The target was the protein component of ribonuclease P from Actinomycetes, part of the enzyme that matures the 5′ ends of tRNAs. Its site spanned a helix, neighbouring strands and loops, with a nonpolar patch bordered by arginines and lysines.

Target sequence: MLPRVHRMRDGEVFRQAIRRGGKGVQPDLVVHVGGPVEPADVTSVGFVVSKKVGPAHDRNLVKRRLRHLMRERIDAVPAGSRVVIRALPGSARRPAAQLAPQLDQALHTASSRVRR

Starting minibinder, 76 residues: HETPLQRDPRLFDREMRRMIRLFDRLEAALRRRGMPISQRRVGAMMQDVAELLADNPGAEGARILDGLDAEVAALE

Modelled complex:
Amino acid sequence: MLPRVHRMRDGEVFRQAIRRGGKGVQPDLVVHVGGPVEPADVTSVGFVVSKKVGPAHDRNLVKRRLRHLMRERIDAVPAGSRVVIRALPGSARRPAAQLAPQLDQALHTASSRVRR
Amino acid sequence: HETPLQRDPRLFDREMRRMIRLFDRLEAALRRRGMPISQRRVGAMMQDVAELLADNPGAEGARILDGLDAEVAALE
């Protein structure tokens, strides 16, 4: 329920997050936050994890960690937000405790830049 | 050695914006052909291309996008 409801599943999410959204940059991740497509939308989150992060098991671990951290932070962005999270190469070397504050700051910065 | 993406963090953003424009054209071309594509399928394809661009910045990313451009143009 929660993962499916919050997963990025349509092309308008990339359009809102990337083309029209705000961006927050951190050492090991980049976050894009765009507004809702429709007023009743729920927040959707997509992940981009490059092969430069590491072998497949490292990429899956990073993706799983970021999903877990983001599930706890759905309320850190306005309801109906479109979020894209890009894992940078250093992310596989970071425990969740070090990724969490980066995600918090990146979400805050990206969300602040969406507002007028 | 640093990759082009690491040296130019705005490069990925530019490549992503080009990708999004190409998918806009693809959707329009398919609609005209009576072959509509769902937003969920477009989103999945964008996700796949985004990861290819993250893996292949610079000249390789441009080649990926040029290939997509040619395929879209053939449908237009």

All structures and binding effects described here were computed, not measured. In the starting model, M16 and I20 on binder helix 1 and M46, Q47 and A50 on helix 2 gathered around target F14. Binder D13, D24 and E27 formed salt bridges to the basic border.

The first step, I20V in helix 1, caused a large decrease in predicted affinity. Isoleucine had rested against target F14, R15, I18 and R19, whereas the valine variant could not be placed reliably on the target. Valine is one carbon shorter and may have failed to fill this patch. The starting design remained the running best.

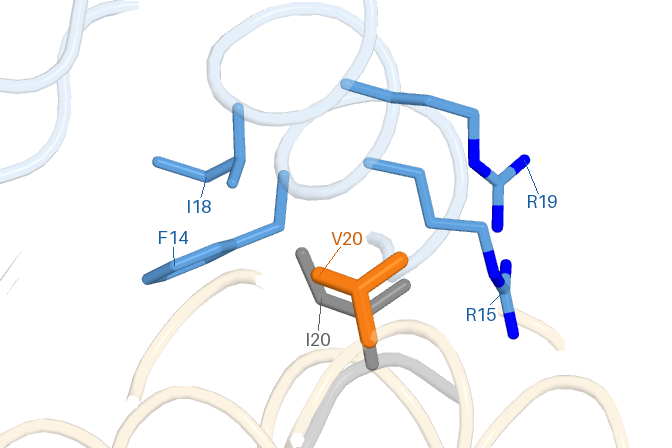
I20V beside target F14, R15, I18 and R19, with the old side chain in gray, the new one in orange and target residues in blue. Each close-up shows one of several predicted models, with close polar atoms joined by dashes; the text follows the consensus of the predictions, so the two can differ.

R40E in helix 2 left predicted binding essentially unchanged. The charge reversal turned an unfavourable approach to target R9 into a salt bridge, but binder R17 lost its hydrogen bond to the target R19 backbone, and binder Q39 lost contact with target D10. These effects may have cancelled, and arginine was kept.

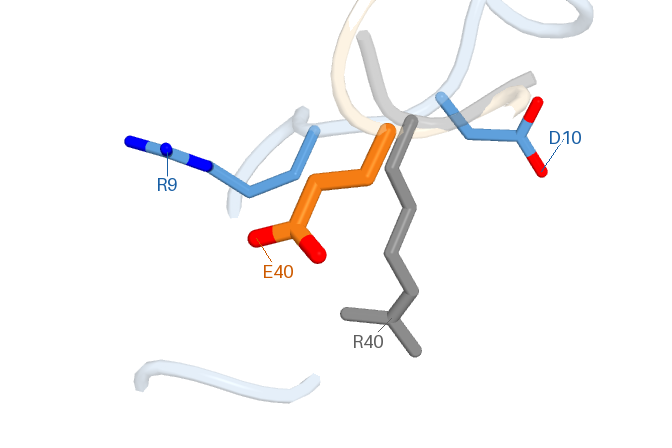
R40E with target R9 and D10.

The predicted effect of V42N, also in helix 2, was negative. Both side chains only grazed target G11 and R15, but binder Q39 lost its contact with target D10 and its hydrogen bond to target R15. Asparagine, polar and poorly suited to helices, may have unsettled this segment. It was discarded.

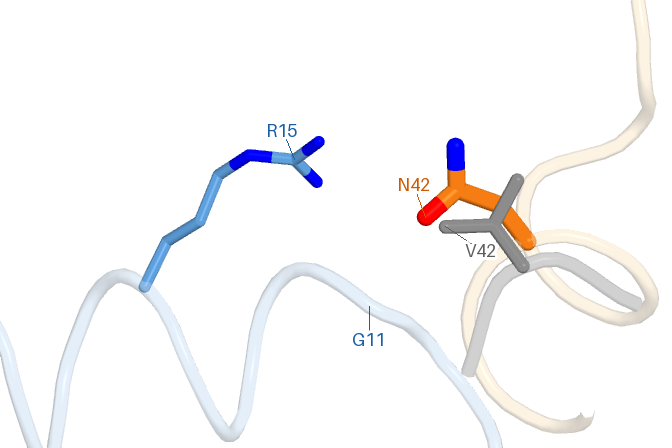
V42N with target G11 and R15.

With F12W in helix 1, predicted affinity increased. Phenylalanine had leaned on target R86 alone, while tryptophan also reached target I18, H32 and V48. The larger ring system probably covered more of the surface between the target's helix and strands. Although binder Q39 lost contact with target D10, this variant became the running best.

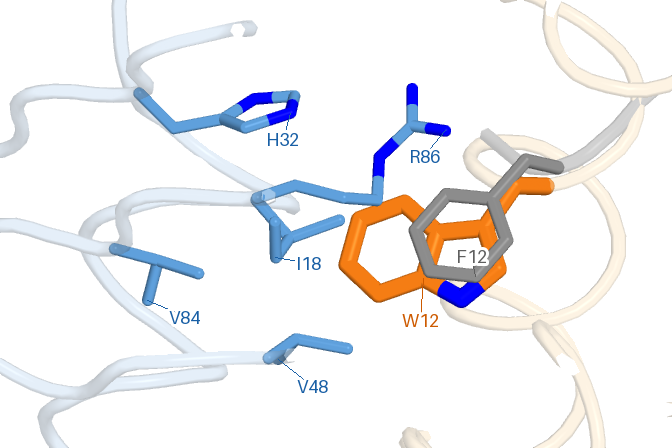
F12W among target I18, H32, V48, V84 and R86.

Q39E in helix 2 had no appreciable predicted effect and was not adopted. The main-chain hydrogen bond with target G11 persisted, and a hydrogen bond to target R15 became a salt bridge. Binder D24 and E27 already paired with that arginine, so another acid may have added little.

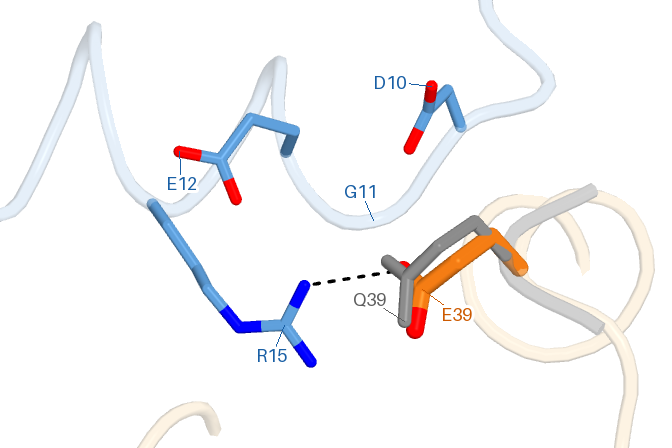
Q39E near target D10, G11, E12 and R15.

Predicted binding stayed about the same with R40Q. In the running best, binder R40 lay near another positive side chain, target R4; glutamine removed that pairing but only brushed target M8, R9 and D10. Target R19 gained contact with binder I20 and lost it with binder R17. Any repulsion relieved was apparently minor, and arginine stayed.

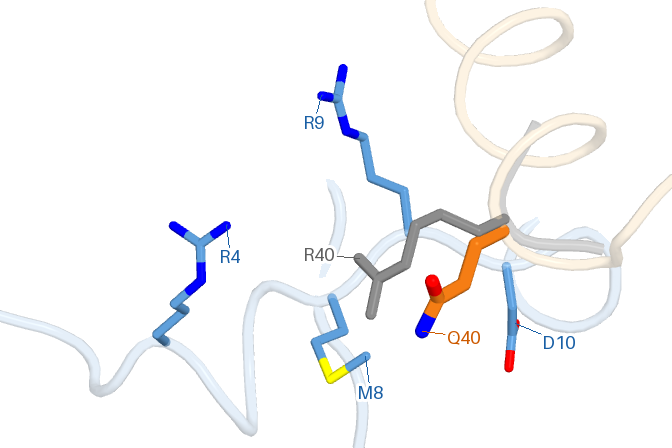
R40Q with target R4, M8, R9 and D10.

P9Q in helix 1 improved predicted binding. Proline had made only glancing contact with target K23 and R86, whereas glutamine lay against target K23 and V30 and hydrogen-bonded to R86. Gains elsewhere included contact between binder L5 and target L88. The longer polar side chain, a backbone freed from proline's constraint, or both could have contributed. The substitution was carried forward with F12W.

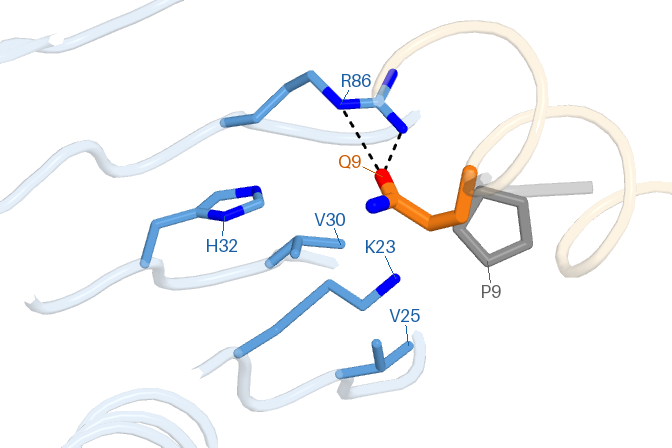
P9Q among target K23, V25, V30, H32 and R86.

W12S sharply reduced predicted binding. Serine hydrogen-bonded to target R86 but gave up the tryptophan's packing against target I18, H32, V48 and R86. New polar contacts, including a salt bridge from binder D13 to target R86, did not compensate. Together with F12W, this suggested that the position rewarded a broad aromatic surface, and tryptophan was retained.

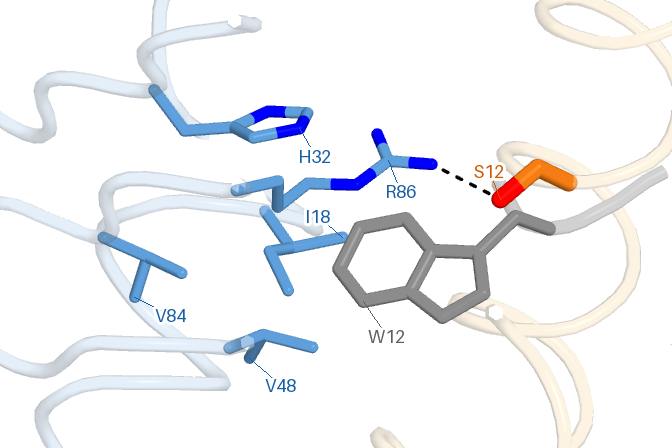
W12S among target I18, H32, V48, V84 and R86.

For D8N in helix 1, the predicted effect was neutral. Aspartate had scarcely touched target R86, and asparagine formed a hydrogen bond to it. A surface hydrogen bond competes with water, which may explain the lack of benefit. The running best kept aspartate.

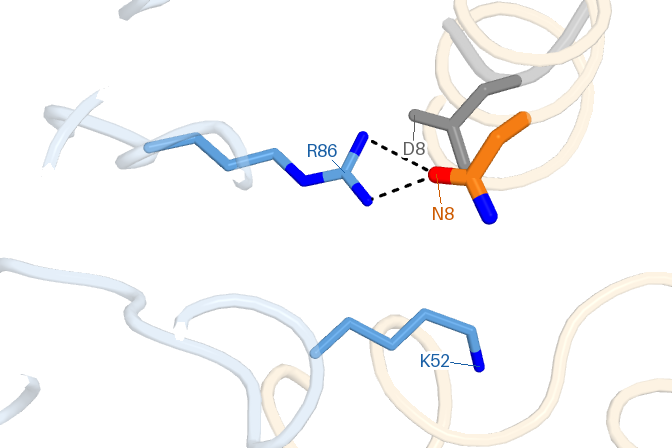
D8N with target K52 and R86.

G43Q in helix 2 made little difference to predicted affinity. Glycine had been at the edge of contact, while glutamine packed against target D10, V13 and F14. However, binder Q39 lost hydrogen bonds to target G11 and R15, and binder M46 lost contact with target G11. The added bulk seemed to trade one set of contacts for another and was not kept.

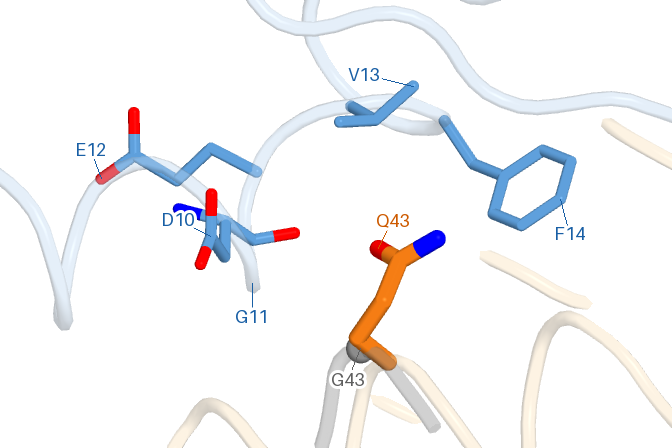
G43Q alongside target D10, G11, E12, V13 and F14.

Predicted affinity decreased with Q47M in helix 2. Glutamine had hydrogen-bonded to target R9 and the target F47 backbone while resting on R9 and F14. Methionine touched target F14, G46 and F47 but formed neither bond, and binder R17 also lost its bonds to the target backbone. Nonpolar contact apparently could not replace the amide's interactions, so glutamine remained.

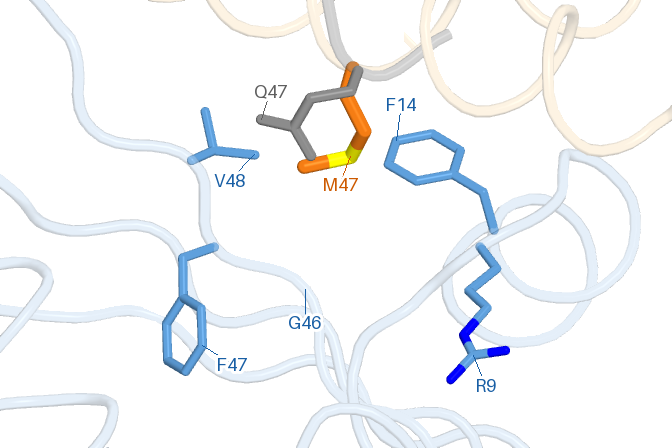
Q47M with target R9, F14, G46, F47 and V48.

A54Y, near the end of helix 2, had a negative predicted effect. Alanine had only skimmed the target, whereas tyrosine packed against target V48, S50 and R86, and the residue hydrogen-bonded to target K52 and A87. Meanwhile, binder Q9 lost its contact with target V30 and its bond to R86. The ring may have disturbed the seating of helix 1, and the substitution was dropped.

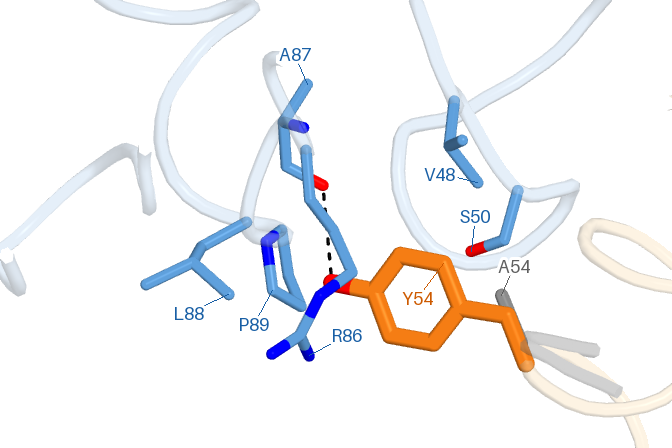
A54Y among target V48, S50, R86, A87, L88 and P89.

After R17K in helix 1, predicted binding was effectively unchanged. Arginine had hydrogen-bonded to the backbone of target I18 and R19, which lysine hardly reached. Those bonds therefore seemed to contribute little, and the running best stood.

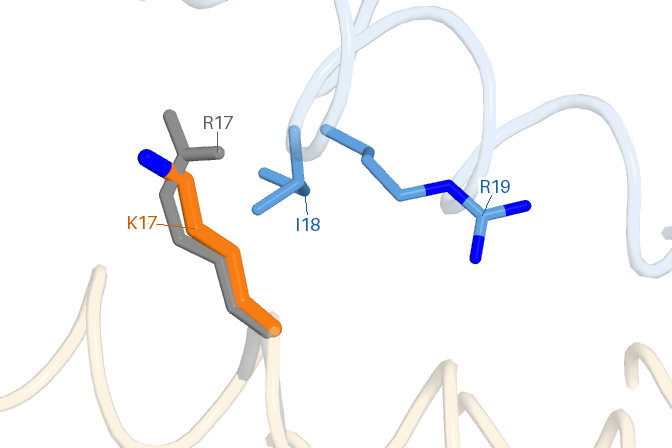
R17K with target I18 and R19.

The predicted effect of P57L, in the loop after helix 2, was positive. Proline had rested on target K52, while leucine made only marginal contact with target R86, so local contacts did not explain the gain. Farther away, binder L5 and Q9 met target V25, and Q9 switched its hydrogen bond from target R86 to K23, perhaps reflecting a small shift in pose. This variant became the running best.

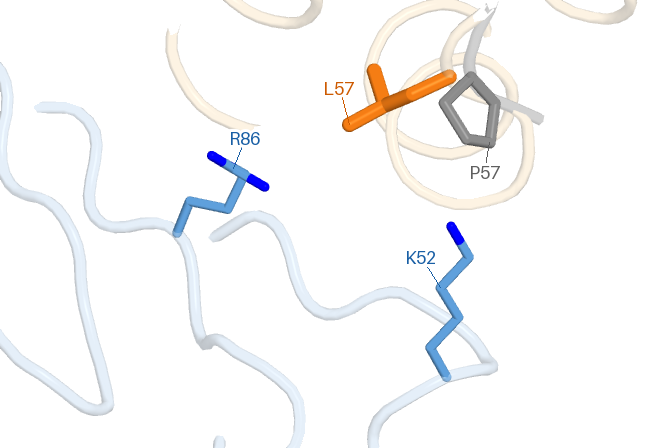
P57L with target K52 and R86.

Q39E, tried on this newer background, again left predicted affinity about level. Glutamate preserved the hydrogen bonds to the target G11 backbone and added a salt bridge to target R15, but it also approached the acidic target E12. Attraction and repulsion may have balanced, and glutamine was retained.

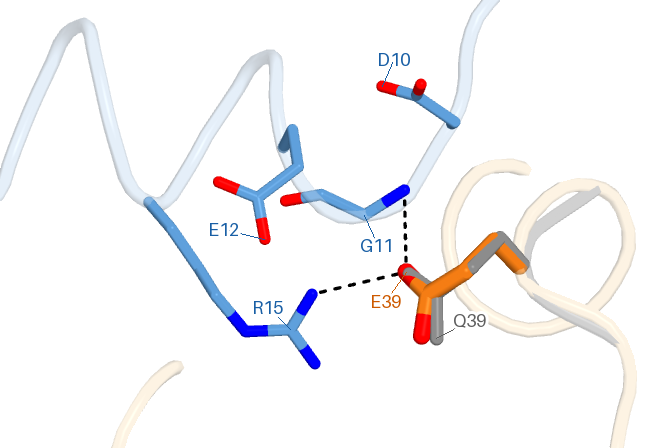
Q39E beside target D10, G11, E12 and R15.

D13A in helix 1 reduced predicted binding. Aspartate had formed a salt bridge with target K23, whereas alanine made no persistent contact. Binder Q9 also lost its hydrogen bond to K23, and binder W12 its bond to target H32. Despite some new packing elsewhere, the acid appeared important to this polar network, and it was kept.

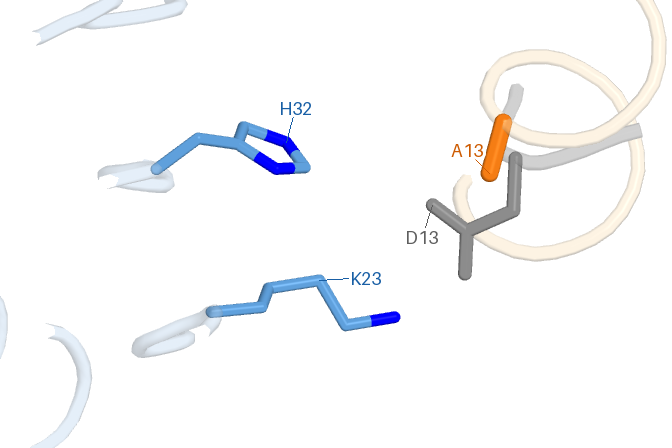
D13A with target K23 and H32.

The best design overall was P9Q+F12W+P57L, with predicted binding greatly improved over the start and a confidently modelled interface.

Final sequence: HETPLQRDQRLWDREMRRMIRLFDRLEAALRRRGMPISQRRVGAMMQDVAELLADNLGAEGARILDGLDAEVAALE

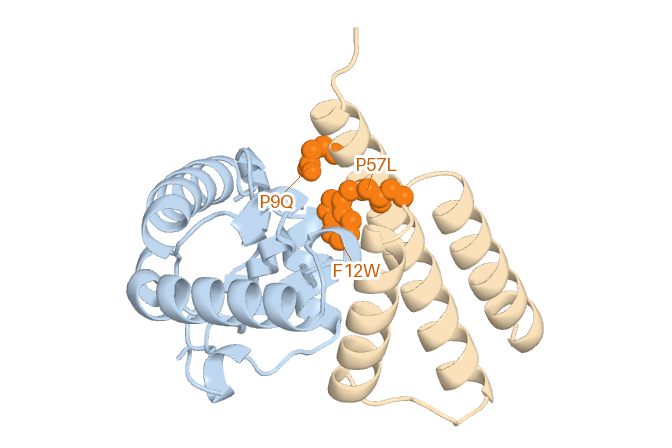
The final complex, with the target in pale blue, the binder in pale orange and the side chains of P9Q+F12W+P57L as orange spheres.

Overall, the predictions favored a binder that covered target F14 and I18 with nonpolar side chains, supplied by M16, I20, M46 and A50, and reached target H32, V48 and R86 with a large aromatic at position 12. Around this core they favored glutamine at binder position 9, near target K23, V25 and V30, glutamine at 47 to bond with the target F47 backbone, and an acid at 13 for target K23. Leucine was preferred to proline at 57, for unclear reasons. Binder D24 and E27 paired with the arginines of the target helix, and D55 bonded to the target K51 backbone, although none of these three was varied.

The predictions disfavored smaller side chains at binder positions 12 and 20 most strongly, followed by alanine at 13, asparagine at 42, methionine at 47 and tyrosine at 54. New salt bridges from positions 39 and 40 brought no predicted gain, so a basic site did not reward every added acid. Extra bulk at 43 and 54 likewise failed to help, probably because the new contacts displaced existing ones.